# Nanobody swaps against N-acetylneuraminate lyase

The target was N-acetylneuraminate lyase from Clupeocephala, possibly a single domain of it.

Target sequence: MCPESEMITGLIAATFTPLTPQGELNLAVIGQYVDYLLEKQRVRSVFVNGTTGEGCSLTLQERKQLAEEWCRQGKGKLDQVIIHVGCLSLQDSQELARHAASVGADAIAVISPSFFKPKNAEALQMF

Starting nanobody, numbered sequentially along the chain: EVQLVESGGGVVQPGGSLRLSCVASRISVDELIVAWYRQTPGNQRDWLATISFNGDTEYADSVKGRFTVSRDNAKNTVYLQMNSLRPEDTALYYCRDEFRGYWGQGTLVTVSS

The two are predicted to dock like this:
Amino acid sequence: MCPESEMITGLIAATFTPLTPQGELNLAVIGQYVDYLLEKQRVRSVFVNGTTGEGCSLTLQERKQLAEEWCRQGKGKLDQVIIHVGCLSLQDSQELARHAASVGADAIAVISPSFFKPKNAEALQMF
Amino acid sequence: EVQLVESGGGVVQPGGSLRLSCVASRISVDELIVAWYRQTPGNQRDWLATISFNGDTEYADSVKGRFTVSRDNAKNTVYLQMNSLRPEDTALYYCRDEFRGYWGQGTLVTVSS
């Protein structure tokens, strides 16, 4: 039995949104961020565009760009990429949800810290 | 609570060299992506160079060939080696944690005859 599978399994990291000094998305570092989470924090699942990522301060387009990049960089590496799609506008939330599905998100979340379909109980400890 | 502190700034003649240090605390420097920036009064902070987790480096065209970024894990420090300095390199120099957006406080470099 491999003891490593019992250690940090099931934790979900609420991601920071990397920004340039000018306040624009720094998508170029997301791949390294995935590697950092896996190698140094031993976390295999991420929660994107939540309060830690300041999702409410991002435009709809910025949230889509982050979601797409996290899904692209996480493919084959992360267990789950969870995209927060909650907005004040129901129409915007539905658009973000459709986009998250189209880019391969493993789940969506509408209200932080509530996950719509969390896969394990430890996810709530991160929020 | 990553902390970055720059040092090594000073006055140097044109053509001279200077090495800046960015000492990290509360985190190992190999867990950071560190970039160097510089700023003149009234202007934005210009990106100069980045060193990634794996040690890969990238440079702005304006400094490529003259500046070298490196890392010493034992001293928890990132360096910027600046060679062939010119008066236009006079600026405040900052290091930045590219994940969290934390800045150091800056170190002044003056290139003057």

Every structure and binding outcome described here was computed, and none was measured.

## CDR3, its neighboring loops and the target's helical face

The first variant combined S52V in CDR2 with F99I in CDR3. Binder S52 had only grazed target Q32, while F99 had rested against target V29 and Y33. Predicted affinity increased, and this variant became the baseline. V52 packed against Q32, and I99 lay against target F16 and Y33. Either branched, nonpolar side chain might have improved the fit, and this variant could not separate them.

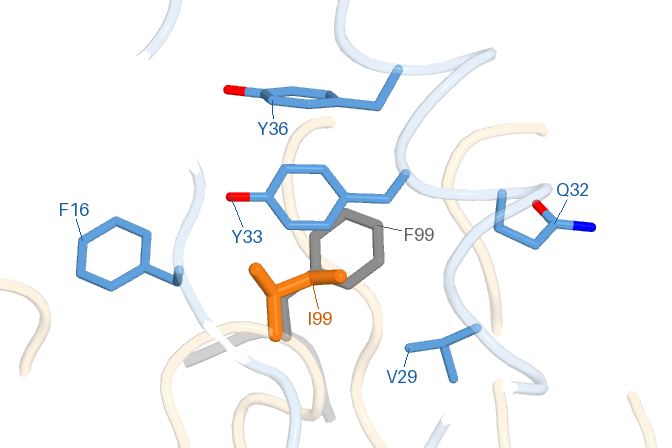
F99I, with the old side chain in gray, the new one in orange, and target F16, V29, Q32, Y33 and Y36 in blue. Dashes in these pictures mark polar contacts in a single prediction; some don't hold up in repeat predictions, and the text doesn't count them.

In CDR1, D30H replaced an aspartate that formed a salt bridge with target K40. The swap was predicted to destabilize the complex and was dropped. H30 made no lasting contact, probably because a mostly neutral histidine could not attract the lysine as the carboxylate had.

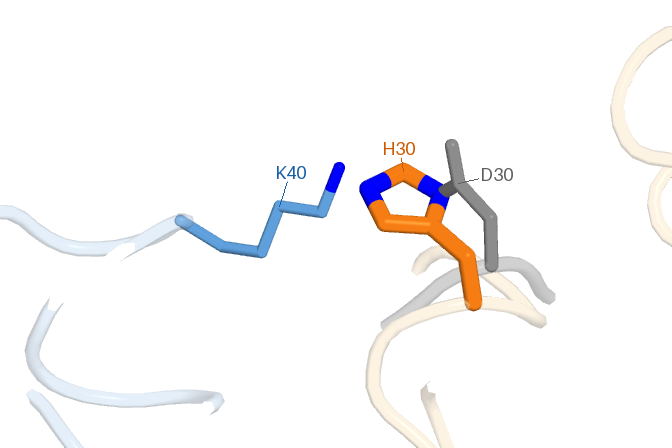
D30H beside target K40.

I99F restored the original phenylalanine while keeping V52, removing the isoleucine that touched target F16 and Y33. Predicted affinity decreased, so I99 stayed. The ring reached target F16, P18, V29 and Y33, but touching more of the surface did not help. With the swap isolated, the likely reading was that isoleucine's shape suited this patch better.

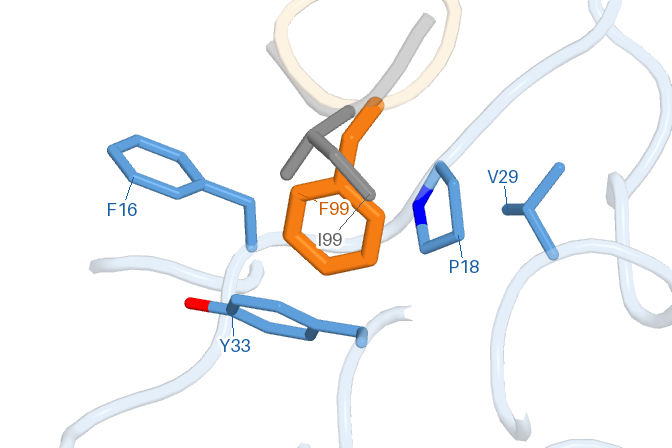
I99F among target F16, P18, V29 and Y33.

The next variant paired R96Y with I99F. Binder R96 had hydrogen-bonded to the backbone of target L19 and leaned on P21, while I99 had met target F16 and Y33. Predicted affinity decreased sharply, and the baseline stood. No reliable binding arrangement emerged. Tyrosine probably could not reproduce arginine's flexible reach to the backbone, adding to the cost already seen for F99.

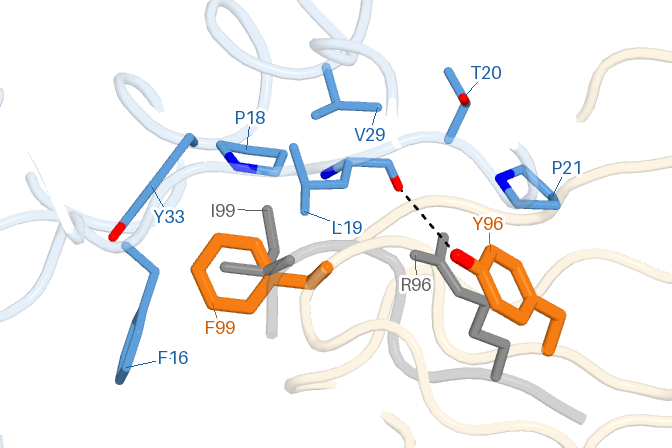
R96Y and I99F, with target F16, L19, P21 and Y33 among the residues drawn.

## CDR3 along the target's T17–P21 loop

G101N put a side chain on a CDR3 position that had made no steady contact with the target. It was predicted to stabilize the complex and joined the baseline. N101 hydrogen-bonded to the backbone of target T17 and L19 and packed against P18 and L19. Its short amide, able to donate and accept hydrogen bonds, seemed well matched to the loop's exposed backbone.

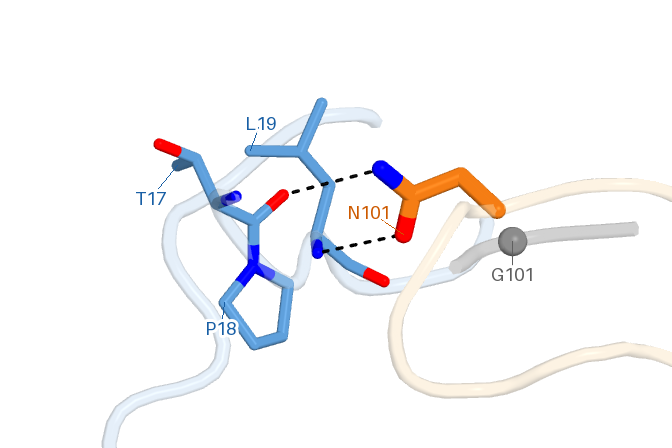
G101N alongside target T17, P18 and L19.

E98R reversed the charge of a binder residue that only brushed target P18, L19 and N26. A large decrease in predicted affinity followed, and E98 was kept. The nanobody could no longer be placed with confidence. Glutamate's light contacts did not explain so large an effect, though it may have helped to shape CDR3.

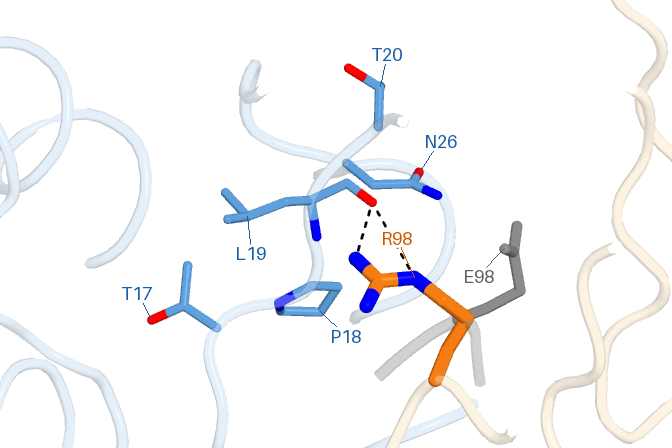
E98R near target T17 through T20 and N26.

I33V and N101Q came together. Binder I33 had by now only skimmed target V29 and Q32, whereas N101 had bonded to the backbone of target T17 and L19. The pair was predicted to destabilize the complex strongly and was discarded. V33 had no steady contact. Q101 kept the T17 bond and still touched L19, but lost the L19 bond and the P18 packing. Elsewhere, binder E31 gained a hydrogen bond to target Y36. Glutamine's extra methylene may have misplaced the amide, although this variant alone could not assign blame.

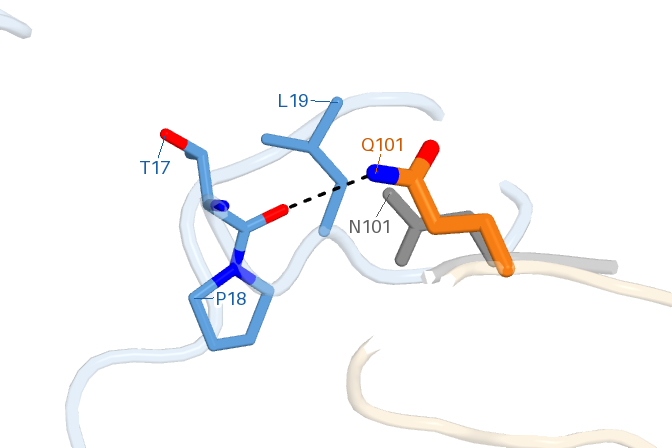
N101Q against target T17, P18 and L19.

Another variant carried N54S and I99V. Binder N54, in CDR2, had no stable partner on the target, and I99 had sat against target F16 and Y33. Predicted affinity decreased, leaving the baseline as it was. S54 likewise found no partner, and V99 retained only Y33. The shorter valine's failure to reach F16 was the likelier cause, though N54S was not tested separately.

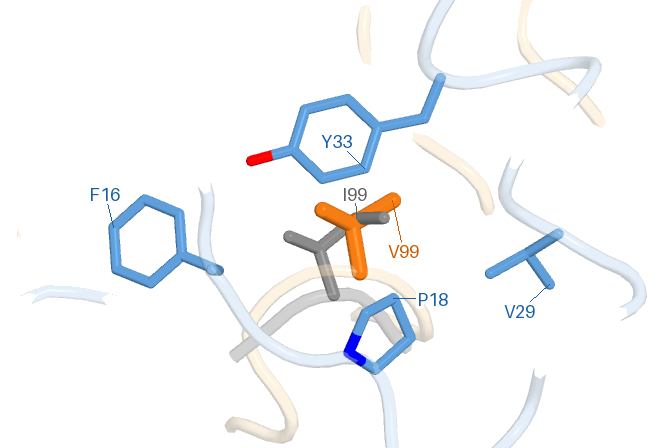
I99V with target F16, P18, V29 and Y33.

E98M and N101S changed both the glutamate lying lightly against the target loop and the asparagine bonded to its backbone. Together they were predicted to destabilize the complex severely, and neither was kept. The prediction gave no trustworthy pose. Serine may have been too short to span target T17 and L19, and losing the charge at binder position 98 may also have mattered.

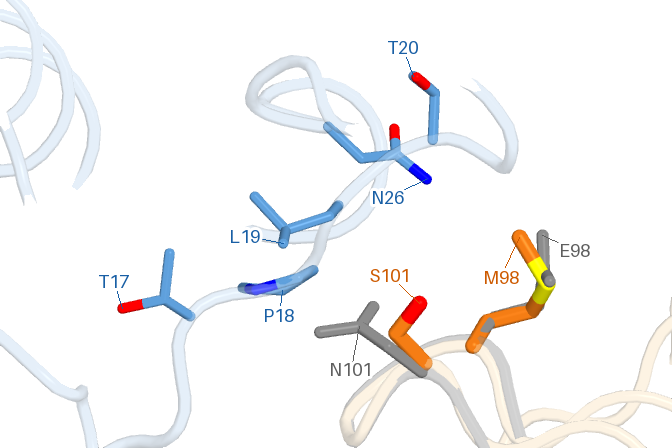
E98M and N101S laid onto the baseline's pose, with target T17 through T20 and N26.

I99V was then combined with N101I, altering the binder's contacts with target F16 and Y33 and with the T17–L19 backbone. Predicted affinity decreased steeply, and the variant was set aside. Its placement was too uncertain to read contacts from. Isoleucine's side chain cannot form hydrogen bonds, so it presumably gave up N101's hold on the loop, while valine offered less surface for packing.

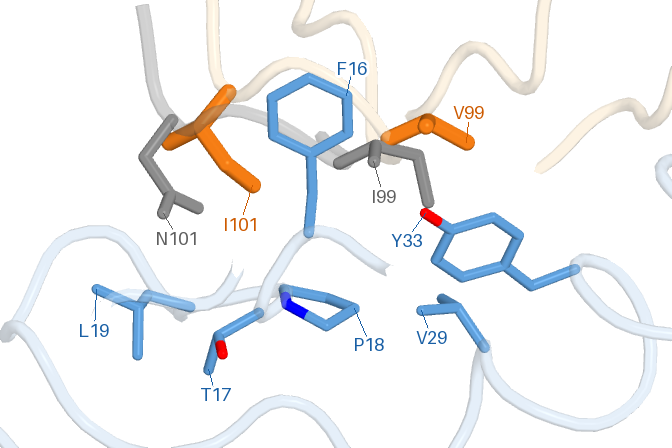
N101I and I99V with target F16 through L19, V29 and Y33.

E98D shortened the binder glutamate that grazed target P18, L19 and N26, while N101G removed the amide bonded to target T17 and L19. This combination was predicted to destabilize the complex and was not adopted. D98 just reached P18, and G101 made no persistent contact. Undoing the earlier gain from asparagine could have accounted for the result, leaving the effect of D98 unclear.

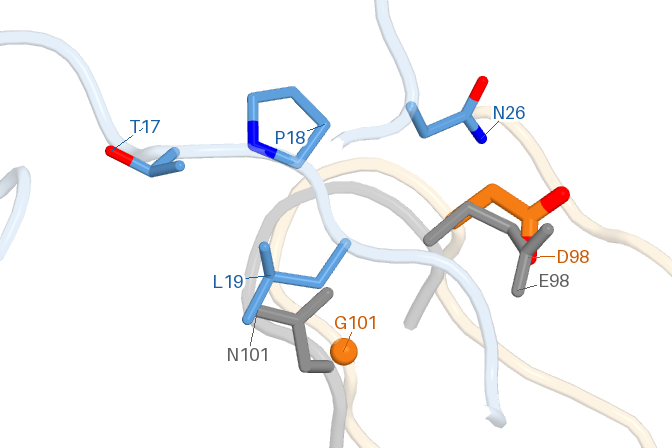
N101G and E98D near target T17, P18, L19 and N26.

## The helical face and the adjoining loop

I99F was tried again, now with N101 present, in place of the isoleucine resting on target F16 and Y33. This time the decrease in predicted affinity was large, and I99 remained. F99 contacted target V29, Y33 and Y36 but not F16. Since phenylalanine had also fared worse when it did touch F16, its bulk or flat shape seemed a better explanation than any particular lost contact.

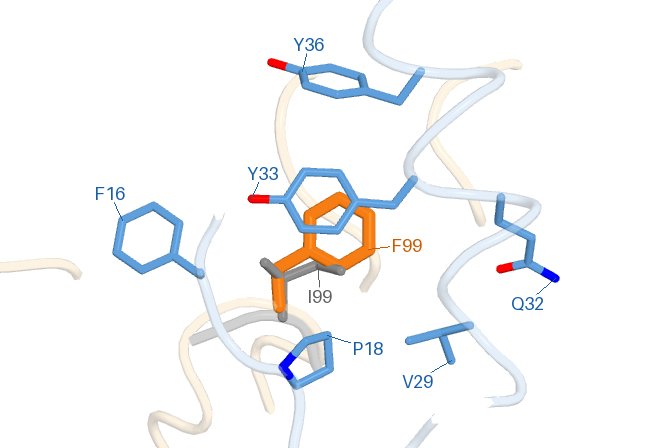
I99F among target F16, P18, V29, Q32, Y33 and Y36.

In CDR1, I33W put a large ring where the binder had made glancing contact with target V29 and Q32. Predicted affinity was essentially unchanged, and the baseline was retained. W33 settled against Q32, but binder V52 and F53 lost their packing on that residue. The tryptophan appeared to trade contacts with its neighbors for no net benefit.

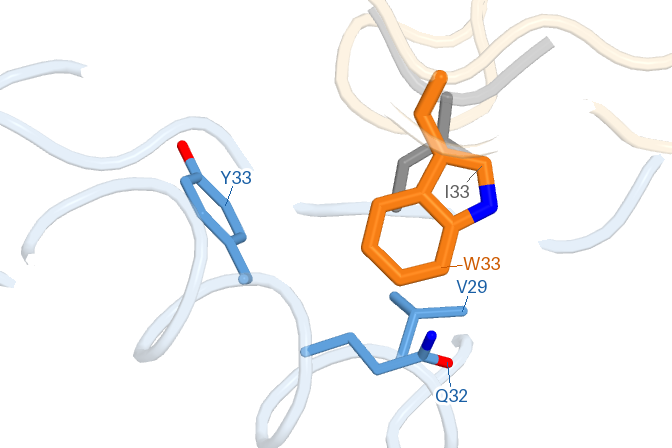
Binder swap I33W facing target V29, Q32 and Y33.

E31Y and N101W introduced aromatic side chains where binder E31 had lain against target Y36 and N101 had bonded to the target loop. The variant was predicted to destabilize the complex greatly and went no further. No dependable pose was found. Tryptophan was plausibly too bulky for the asparagine's site, but a contribution from Y31 could not be excluded.

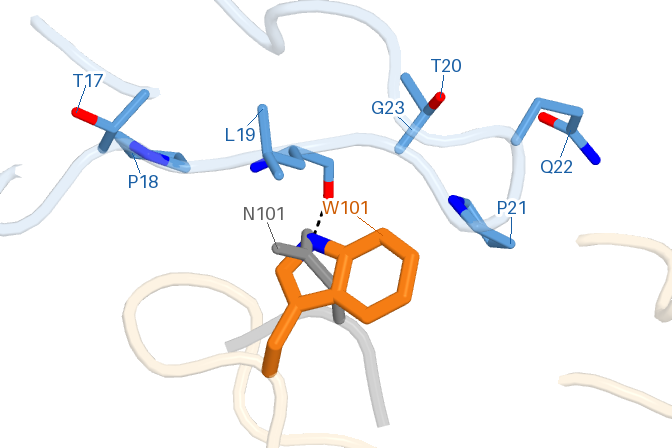
N101W beside target residues T17 through G23.

V52N was paired with E98L. Binder V52 had packed against target Q32, and E98 had lightly touched target P18, L19 and N26. Predicted affinity decreased markedly, so both swaps were dropped. The nanobody shifted, leaving N52 only grazing target V29 and Q32. L98 made a backbone-to-backbone hydrogen bond with L19 and leaned on target P21. Binder Y37 bonded to the P21 backbone, binder W47 packed against that proline, and binder I33 against V29. These gains apparently did not repay the loss of binder F53's packing on target Y36 and of the bonds from binder R96 and N101 to target L19 and T17, respectively.

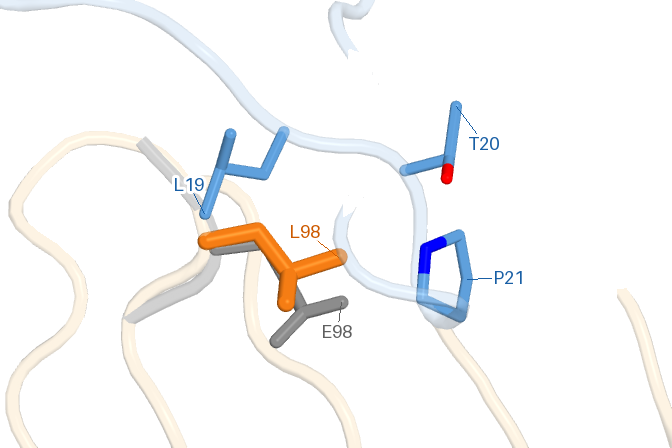
E98L with target L19, T20 and P21, the old binder laid onto the new pose.

## CDR1 and the target's V29–K40 stretch

D30E came with N101W. In this baseline binder D30 only brushed target K40, while N101 held the backbone of target T17 and L19. The swaps were predicted to destabilize the complex substantially, and the baseline held. Again the binding geometry was unresolved. The similar fate of both W101 variants cast suspicion on the tryptophan, although it was never tried alone.

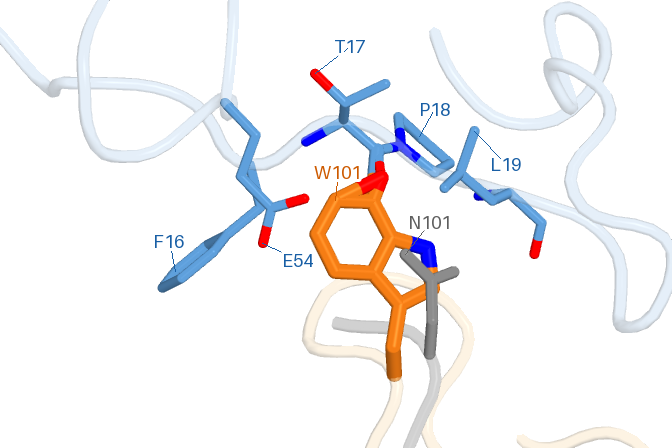
N101W with target F16, T17, P18, L19 and E54.

I33V, now on its own, trimmed the binder isoleucine that skimmed target V29 and Q32. Predicted affinity stayed about level, and the swap was not carried forward. V33 packed against V29, and binder E31 gained a hydrogen bond to target Y36. This tolerance suggested that the large loss with I33V and N101Q had come from the glutamine, alone or in combination.

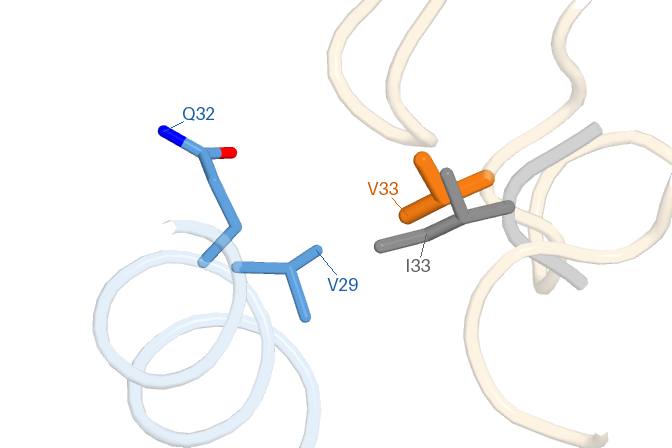
I33V next to target V29 and Q32.

E31D and I33L changed CDR1 where E31 had rested on target Y36 and I33 had scarcely reached target V29 and Q32. Predicted affinity increased, and both swaps entered the baseline. D31 packed against Y36 and hydrogen-bonded to it, while L33 sat against V29. Binder R71 also came near target K40, a potentially repulsive pairing. A closer fit along the helix probably outweighed this, but neither swap could be credited alone, and similar contacts had brought no gain with I33V.

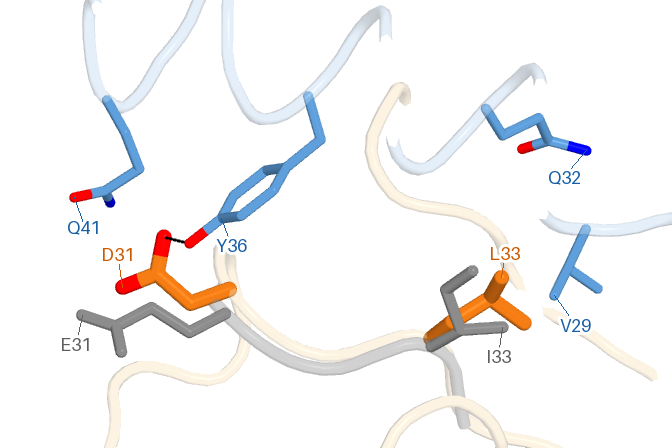
E31D and I33L with target V29, Q32, Y36 and Q41.

D31F and I99L replaced the aspartate bonded to target Y36 and the isoleucine lying against target F16 and Y33. The result was a large decrease in predicted affinity, and neither swap was retained. F31 packed against target Y36 and K40 without the hydrogen bond, and L99 touched only Y33. Binder D30 regained its salt bridge with K40, and binder R71 no longer sat close to that lysine. The more favorable charge arrangement seemingly could not offset losing the Y36 bond, the F16 contact or both.

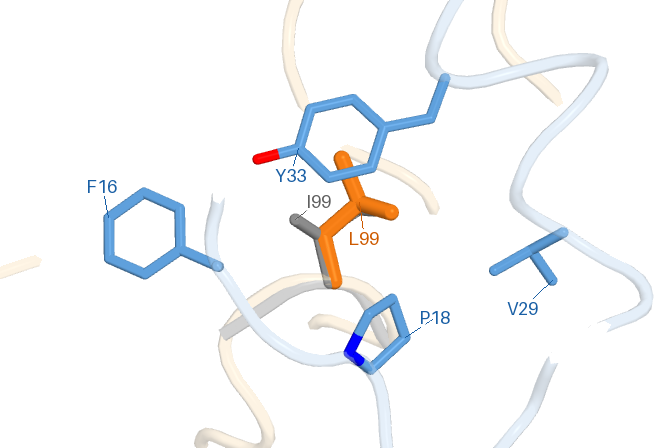
I99L among target F16, P18, V29 and Y33.

## The interface as a whole

The best design carried E31D, I33L, S52V, F99I and G101N, and its predicted affinity was far higher than that of the starting nanobody. Its interface was modelled with confidence.

Final sequence: EVQLVESGGGVVQPGGSLRLSCVASRISVDDLLVAWYRQTPGNQRDWLATIVFNGDTEYADSVKGRFTVSRDNAKNTVYLQMNSLRPEDTALYYCRDEIRNYWGQGTLVTVSS

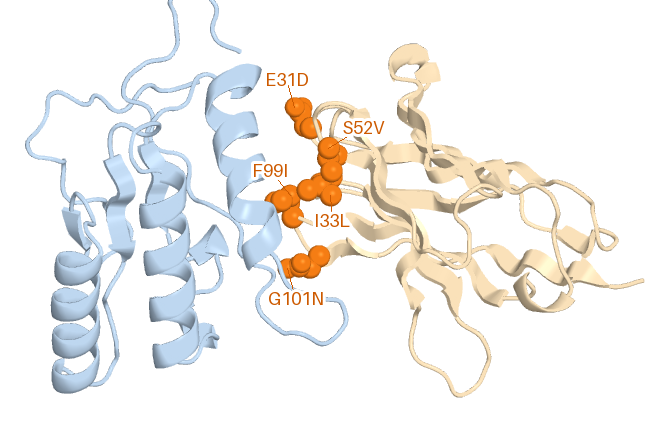
The final complex, with the target in pale blue, the binder in pale orange and the side chains that differ from the start as orange spheres.

Along the target's loop, the predictions favored polar side chains that could reach the backbone: binder N101 to target T17 and L19, and binder R96 to L19. Framework residues Y37 and W103 joined R96 against target P21. Every variant that replaced N101 or E98 fared worse, although E98's contacts did not reveal why. At binder position 99, isoleucine was preferred for bridging target F16 and Y33, with binder R100 also resting on F16.

Along the helix, the favored combination was a short hydrogen-bond acceptor at binder position 31 facing target Y36, a leucine at 33 on target V29, and nonpolar V52 and F53 over target Q32, with F53 extending to Y36. Aspartate was preferred to histidine at binder position 30, though its final link to target K40 was a backbone hydrogen bond rather than a salt bridge.

The predictions argued against phenylalanine at binder position 99 and arginine at 98 and, from paired swaps only, against valine or leucine at 99, tyrosine at 96, and serine or larger side chains at 101. Overall, they favored modest side chains of well-matched length and shape over added aromatic bulk.